The target was the heme-degrading monooxygenase HmoA from Pseudonocardiaceae.

Target sequence: MDQNAGQDDGVTFINIFEIAREDVETFKVGWQQLAAIMAAAAGFRGAQLHEAVNDEARFQLVNIARWDSEQAWRDASTNPAMREAATRFGSDPSAPRPAQFPGLYRPTVAFTPES

Starting antibody Fv, numbered sequentially along each chain: VH: QVQLVQSGAEVKKPGASVKVSCKASGYSFTLYYIHWVRQAPGQGLEWVGWIDPYNGKTFYAQKFRGRVTMTRDTSISTAYMELSRLRSDDTAVYYCARFAFFFGSENFDYWGRGTLVTVSS VL: QAVLTQPPSVSGAPGQRVTISCTGSSSKIGGGYYVHWYQQLPGTAPKLLIYGNYQRPSGVPDRFSGSKSGTSASLAITGLQAEDEADYYCQSSDPSSNAAVFGGGTQLTVL

Structure prediction before any mutation:
Amino acid sequence: MDQNAGQDDGVTFINIFEIAREDVETFKVGWQQLAAIMAAAAGFRGAQLHEAVNDEARFQLVNIARWDSEQAWRDASTNPAMREAATRFGSDPSAPRPAQFPGLYRPTVAFTPES
Amino acid sequence: QVQLVQSGAEVKKPGASVKVSCKASGYSFTLYYIHWVRQAPGQGLEWVGWIDPYNGKTFYAQKFRGRVTMTRDTSISTAYMELSRLRSDDTAVYYCARFAFFFGSENFDYWGRGTLVTVSS
Amino acid sequence: QAVLTQPPSVSGAPGQRVTISCTGSSSKIGGGYYVHWYQQLPGTAPKLLIYGNYQRPSGVPDRFSGSKSGTSASLAITGLQAEDEADYYCQSSDPSSNAAVFGGGTQLTVL
């Protein structure tokens, strides 16, 4: 029997960044390095960093990540080896450190185009 | 806006217990650890322990093991610290503080105003 | 049990620069542990001043800065003002247990 097509049983981690526009490109480089570390974690399904389409948005970057479960995300985020590997990302004094507004969500109501 | 609102001052006799509360608002309560830190009069900050509100897991400083219990009620976004067999040297202001474990955010960014616990006969 | 050592007091005149040291072990601070700094004004809760060795939260003036070298971290305050008179604490955490350790605190007096 096939898997449950279209059903999403994981969690969505959303992190919203209040960052100056001139810092966006530098942040994206550092974010990619951290994402590569997190991609090795059990239960990781993927992440995509979204950039505002212009400079009018208050929040210039949004990360949207998918995980098998809240426990999988928490295990990765609190894993000592992963935290130590990520330390190098945070050590650069020139790296942007924007305010972060993280949250975990479950898929709920969906609406798709009629076909 | 993130807030940590603590219960009011307590006066206790030696041998009693005290339970301090810390009500969180303005953020997702289960996404952050709550740490407890105390400060005796004229002294520095002393770490007591933490609780993970998601699963209730705790970790206590060795000095307090056997006398401290940390709990939480996720339905009202409230963390608790109970200290038993109180002694006069437990007189201190007890703070709760939010600890982020997100990469790039590992710090105590918001603190409660503190709860003074006075232990005297 | 980790220990972070700070001088018990420092002083400076208005407009001057002061530094406050925070020394740990080679396996902790020297091994890449982050150092954070907190300001505690008289009668108030601690407030995050510097995080991740160097970073200032929004709202903290740029005359506050952090640095780290070897087993030591340092908080620098330039253009010293009367309202800077406070206690200052460094802090680090064990990444495996998230246990926190604070330095003993440094009382800054503005003369």

All structures and binding effects described here were computational predictions, not measurements.

Candidate 1 combined VL Y34N and N98F. In CDR-L1, Y34 had rested on target G90 and hydrogen-bonded to its backbone, while N98 in CDR-L3 had grazed target R83. With both mutations in place, the binder was predicted to outperform the starting design, and it became the template. N34 still met target G90, F98 packed against target R83, and VH F103 gained target F27 and W31 while losing M38. Better packing may have helped, though neither mutation was tested alone.

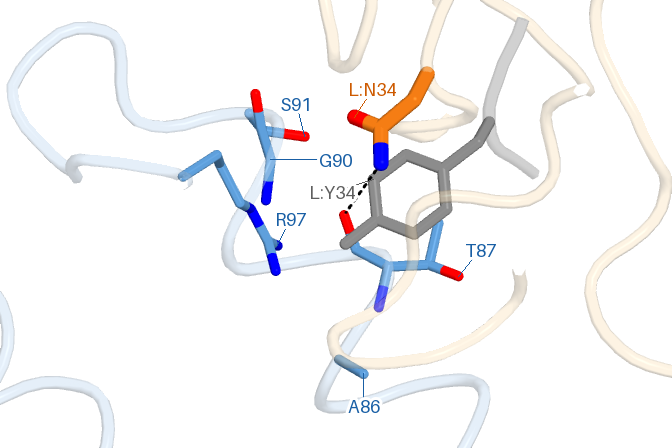
VL Y34N near target G90 and S91, with the old side chain gray, the new one orange and target residues blue. These views use one predicted model apiece and draw its polar contacts as dashes; some don't hold up in repeat predictions, and the text doesn't count them.

Candidate 2 paired VH Y54D with VL P95E. The CDR-H2 tyrosine had lain against target E70, Q71 and R74, and the CDR-L3 proline's backbone had hydrogen-bonded to target R83. The prediction flagged a possible affinity loss. The antibody adopted a different pose, with D54 on target P80 and E95 salt-bridged to target R97, suggesting that a new charge pair could not replace the original contacts.

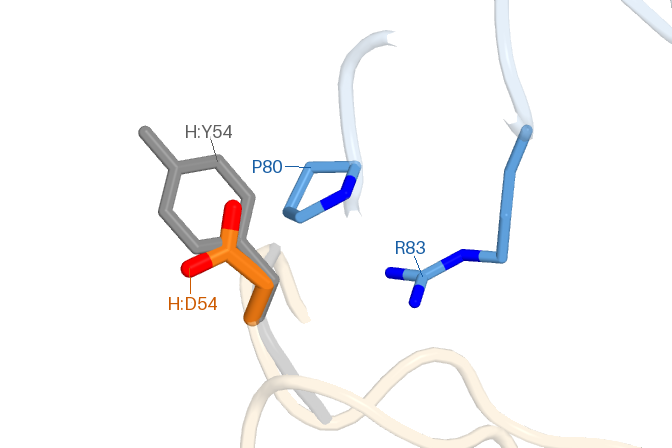
VH Y54D near target P80 and R83, with the old binder laid onto the new pose.

Candidate 3 carried VH F101Q and F102I in CDR-H3, plus VL G32T. F102 had packed against target W73 and P102, its backbone bonding to Q100. F101 had only brushed target S77 and T78, and G32 target T87 and S91. The bottom line was poorer predicted binding. Q101 gained a backbone hydrogen bond to target R83 and T32 remained peripheral, but I102 kept only target P102. Losing the aromatic contact with target W73 was a plausible cost.

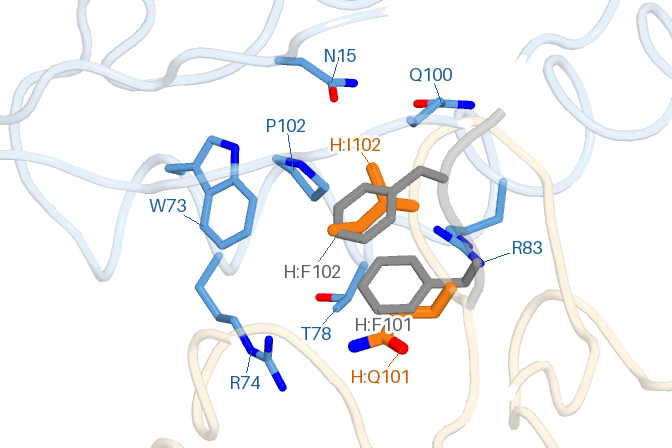
VH F101Q and F102I near target W73, T78 and P102.

Candidate 4 introduced VL Y33N, Y54M and P95Y. Y33 had skimmed target T87, Y54 in CDR-L2 had covered target P93, and the P95 backbone had bonded to target R83. Relative to the template, modelled binding deteriorated sharply. N33 and M54 kept their predecessors' contacts, but the pose shifted and Y95 lost the hydrogen bond. As in candidate 2, removing the proline may have loosened CDR-L3.

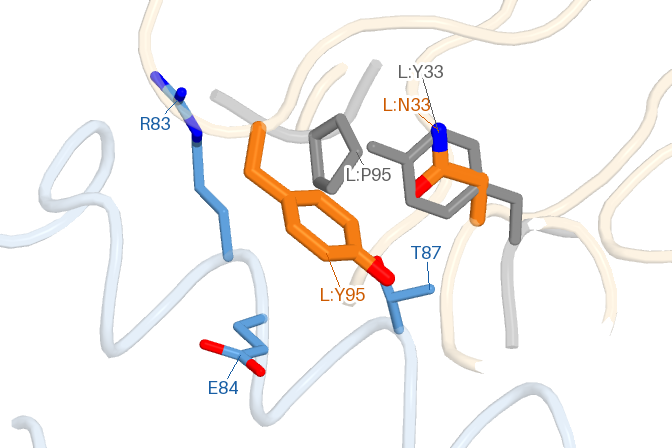
VL P95Y and Y33N near target R83, E84 and T87.

Candidate 5 made VH Y32D and VL S96D. The CDR-H1 tyrosine had leaned on target P102, and the serine's backbone had hydrogen-bonded to target R83. This variant was expected to bind less tightly than the template. Neither aspartate held a steady contact, probably because an unpaired carboxylate prefers water.

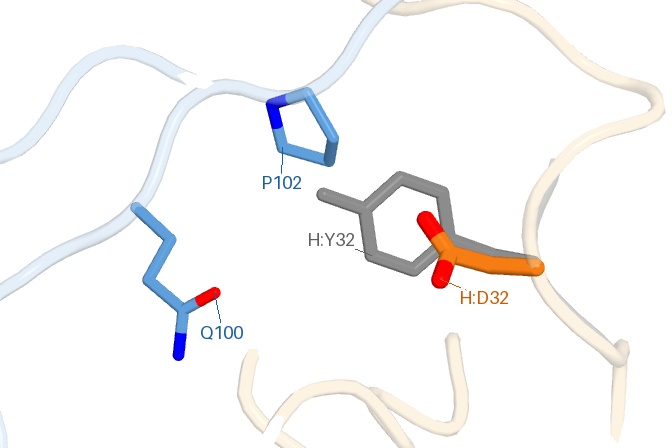
VH Y32D near target Q100 and P102.

Candidate 6 joined VH G104P to VL N34F. G104 had lightly touched target A86, T87 and R97, and N34 had sat on target G90. The mutations rendered the binder less potent in the prediction. P104 met target Q100 and F34 covered target T87 and G90, but VH F103 lost target F27 and W31. Either the rigid proline or the restored ring may have displaced the CDR-H3 tip.

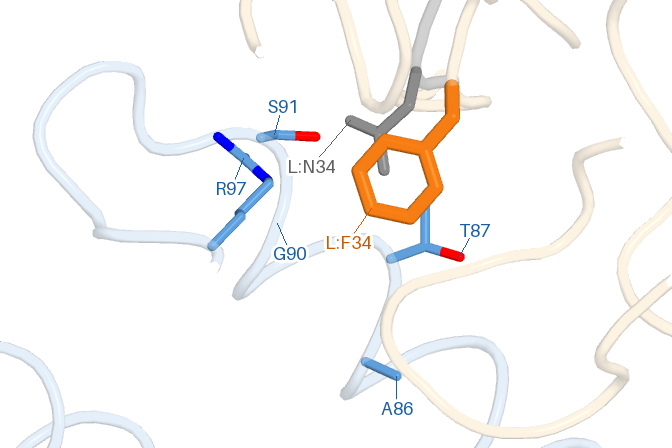
VL N34F near target T87 and G90.

Candidate 7 combined VH F103A with VL Y51I and F98E. F103 had nestled among target F17, F27, W31 and L34, framework Y51 had hydrogen-bonded to the target R97 backbone, and F98 had lain on target R83. With these in place, the binder was predicted to underperform the template by a wide margin. A103 merely grazed target A86, I51 hardly reached target R97, and E98 had no stable partner. Vacating the hydrophobic patch was probably a major cost.

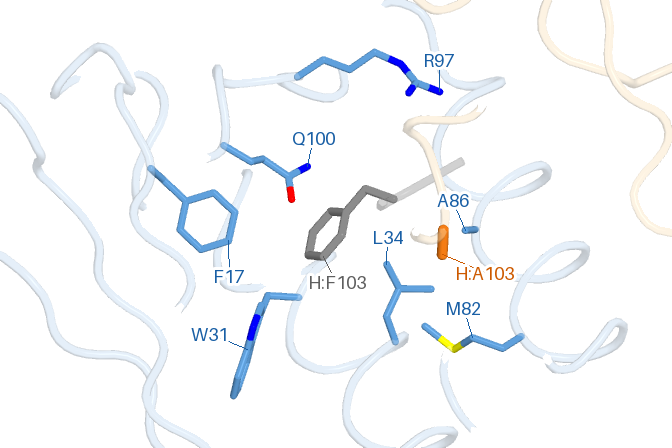
VH F103A near target F17, W31 and L34.

Candidate 8 carried VH T30W and VL Y51F. The T30 backbone had bonded to target R74, and Y51 to the backbone of target R97. The pair drew a computed flag for possible affinity loss. W30 kept its bond and took over contact with target L104 from VH L31. F51 still packed against target R97 but lacked the hydrogen-bonding hydroxyl, a likely contributor.

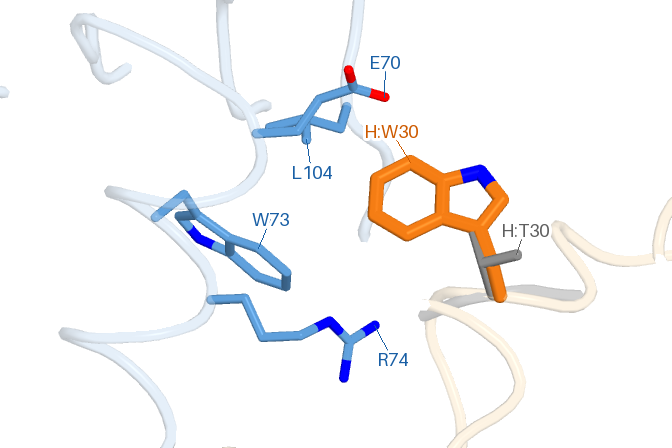
VH T30W near target R74 and L104.

Candidate 9 introduced VL G31W and N53Q. G31 had made no steady contact, whereas N53 in CDR-L2 had hydrogen-bonded to the target G90 backbone. The net prediction was poorer binding. The pose shifted, W31 only brushed target R97, Q53 disengaged and VL F98 left target R83. The longer amide may have missed the bond's geometry, or the bulky tryptophan may have moved the antibody.

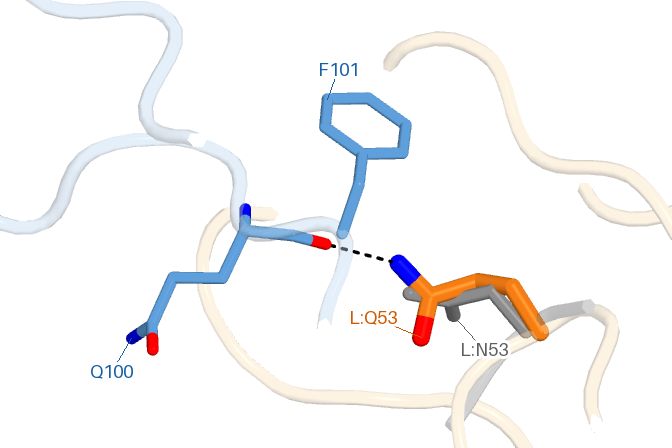
VL N53Q with target Q100 and F101, the old binder laid onto the new pose.

Candidate 10 made VH Y32F, VH F103L and VL S96Y. Y32 had touched target P102, F103 had filled the patch around target W31, and the S96 backbone had bonded to target R83. Against the template, predicted binding deteriorated greatly. No reliable pose emerged, so contacts could not explain the result.

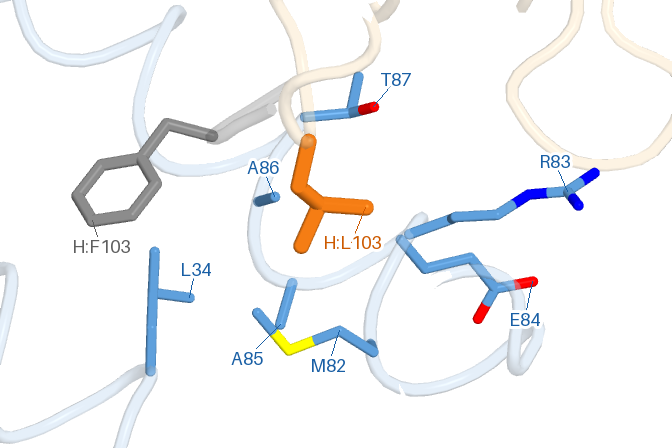
VH F103L near target L34 and A86, with the variant laid onto the earlier design's pose.

Candidate 11 combined VH G104L and S105D with VL N34P. G104 had skirted target A86, T87 and R97, S105 had lacked a steady partner, and N34 had rested on target G90. This variant was predicted to bind more tightly than the template and replaced it. L104 packed against target A86 and G90 and bonded through its backbone to target R97, D105 hydrogen-bonded to target Q100, and P34 left target G90. Leucine plausibly covered helix surface that glycine could not, although the three mutations were not separated.

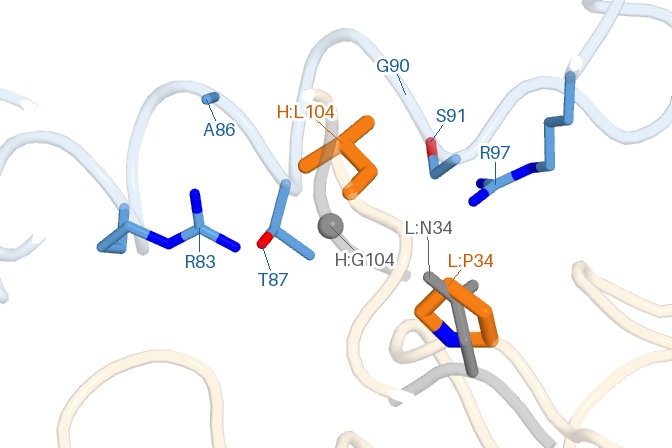
VH G104L and VL N34P near target A86, G90 and R97.

Candidate 12 paired VH A100D with VL G32L. A100 had held no stable contact, and G32 had grazed target T87 and S91. The pair rendered the binder more potent in the prediction and was carried into the template. L32 settled against target T87 and R88, while D100 stayed off the target. Elsewhere, the VH L31 backbone bonded to target R74 and VH Y33 reached target T78. Leucine's added packing offered the simplest explanation, but an indirect effect of D100 remained possible.

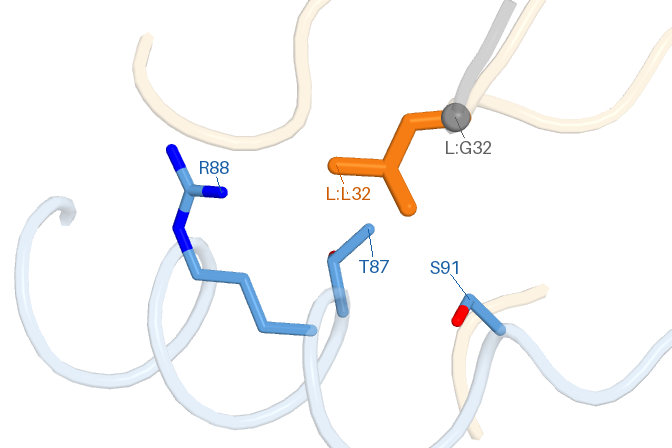
VL G32L near target T87, R88 and S91.

Candidate 13 carried VH F102S and VL Y54T. F102 had packed among target F13, W73 and P102, and Y54 against target P93. With both in place, the binder fell far short of the template in computed binding. S102 retained only target P102, losing the backbone bond to Q100 as well, and T54 disengaged. Short polar side chains apparently could not cover these nonpolar surfaces.

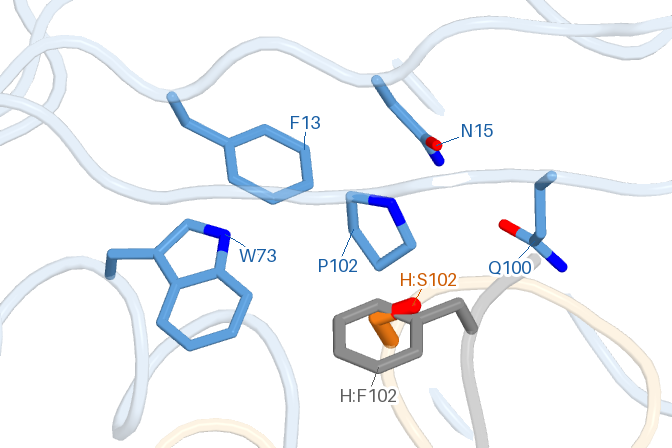
VH F102S near target F13, W73 and P102.

Candidate 14 introduced VH F101Y and VL Y51R. F101 had contacted target T78 and R83, and Y51 had bonded to the target R97 backbone. The prediction flagged a possible no-op for affinity, and the template stayed. Y101 kept target R83, and R51 bonded to the backbones of target R97 and P98, but VH D52 lost its salt bridge to target R74. Gains and losses may have cancelled.

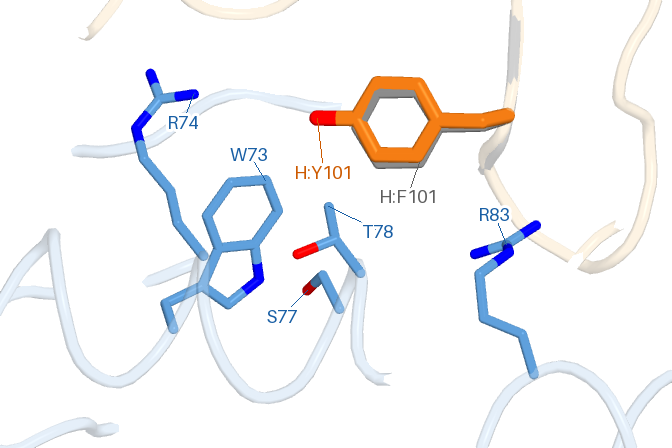
VH F101Y near target T78 and R83.

Candidate 15 made VH L31G and VL P34Y. L31 had lain against target W73 and P102, its backbone bonding to R74, while P34 had just reached target R97. The bottom line was much poorer predicted binding. The pose was too uncertain for contacts to supply a reason.

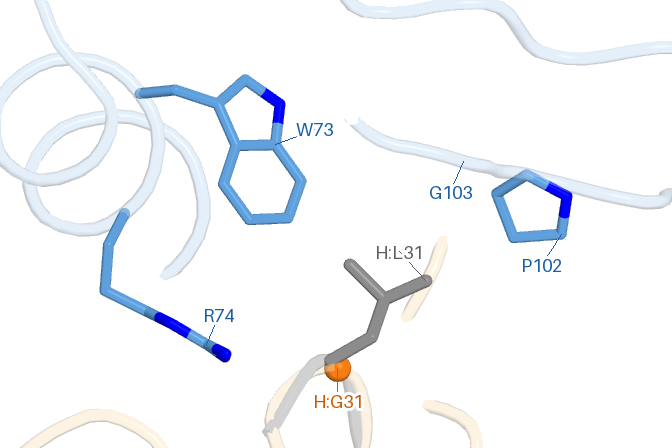
VH L31G near target W73, R74 and P102, with the variant laid onto the earlier design's pose.

Candidate 16 combined VH F102N and VL Y54M, replacing the ring among target F13, W73 and P102 and the ring on target P93. Relative to the template, modelled binding deteriorated. N102 kept target P102 and the backbone bond to Q100 but lost F13 and W73, while M54 moved to target S94. The hydrogen bond seemed insufficient without aromatic packing.

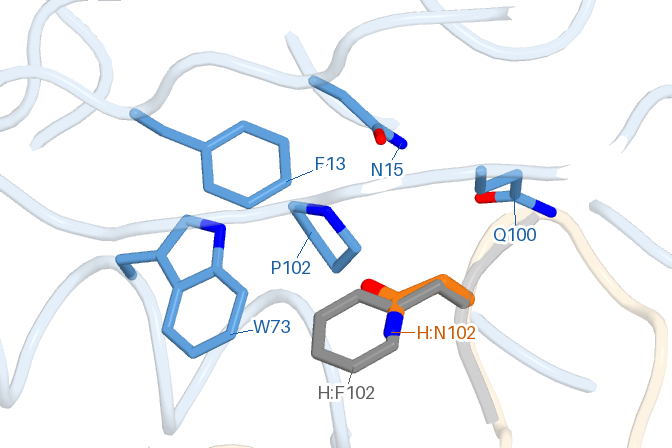
VH F102N near target F13, W73, Q100 and P102.

The best design was candidate 12, which carried VH A100D, G104L and S105D with VL G32L, Y34P and N98F. Its predicted binding ranked far above that of the start, and its interface was modelled with moderate confidence.

Its sequence: VH: QVQLVQSGAEVKKPGASVKVSCKASGYSFTLYYIHWVRQAPGQGLEWVGWIDPYNGKTFYAQKFRGRVTMTRDTSISTAYMELSRLRSDDTAVYYCARFDFFFLDENFDYWGRGTLVTVSS VL: QAVLTQPPSVSGAPGQRVTISCTGSSSKIGGLYPVHWYQQLPGTAPKLLIYGNYQRPSGVPDRFSGSKSGTSASLAITGLQAEDEADYYCQSSDPSSFAAVFGGGTQLTVL

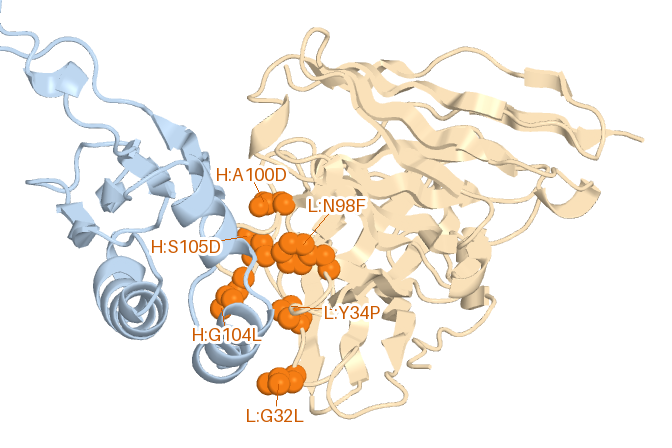
The final complex, with the target pale blue, the binder pale orange and side chains that differ from the start as orange spheres.

Because mutations always came in groups, the preferences at single positions remained inferences. The predictions favored a hydrophobic CDR-H3 tip: aromatic VH F102 against target F13, W73 and P102, aromatic VH F103 against target F27, W31 and L34, and aliphatic VH L104 along target A86 and G90. Around it, they favored leucines at VH 31 and VL 32, and rings at VH 54, VL 54 and VL 98, facing target R74, P93 and R83 respectively.

The favored design also paired acidic VH D52, D105 and E106 with target R74, R97 and R83, and kept a hydrogen-bond donor at VL 51 for the target R97 backbone. The predictions disfavored candidates that shrank VH F102 or F103, put an aromatic ring at VL 34, replaced VL P95, or traded an existing contact for an acid with no partner.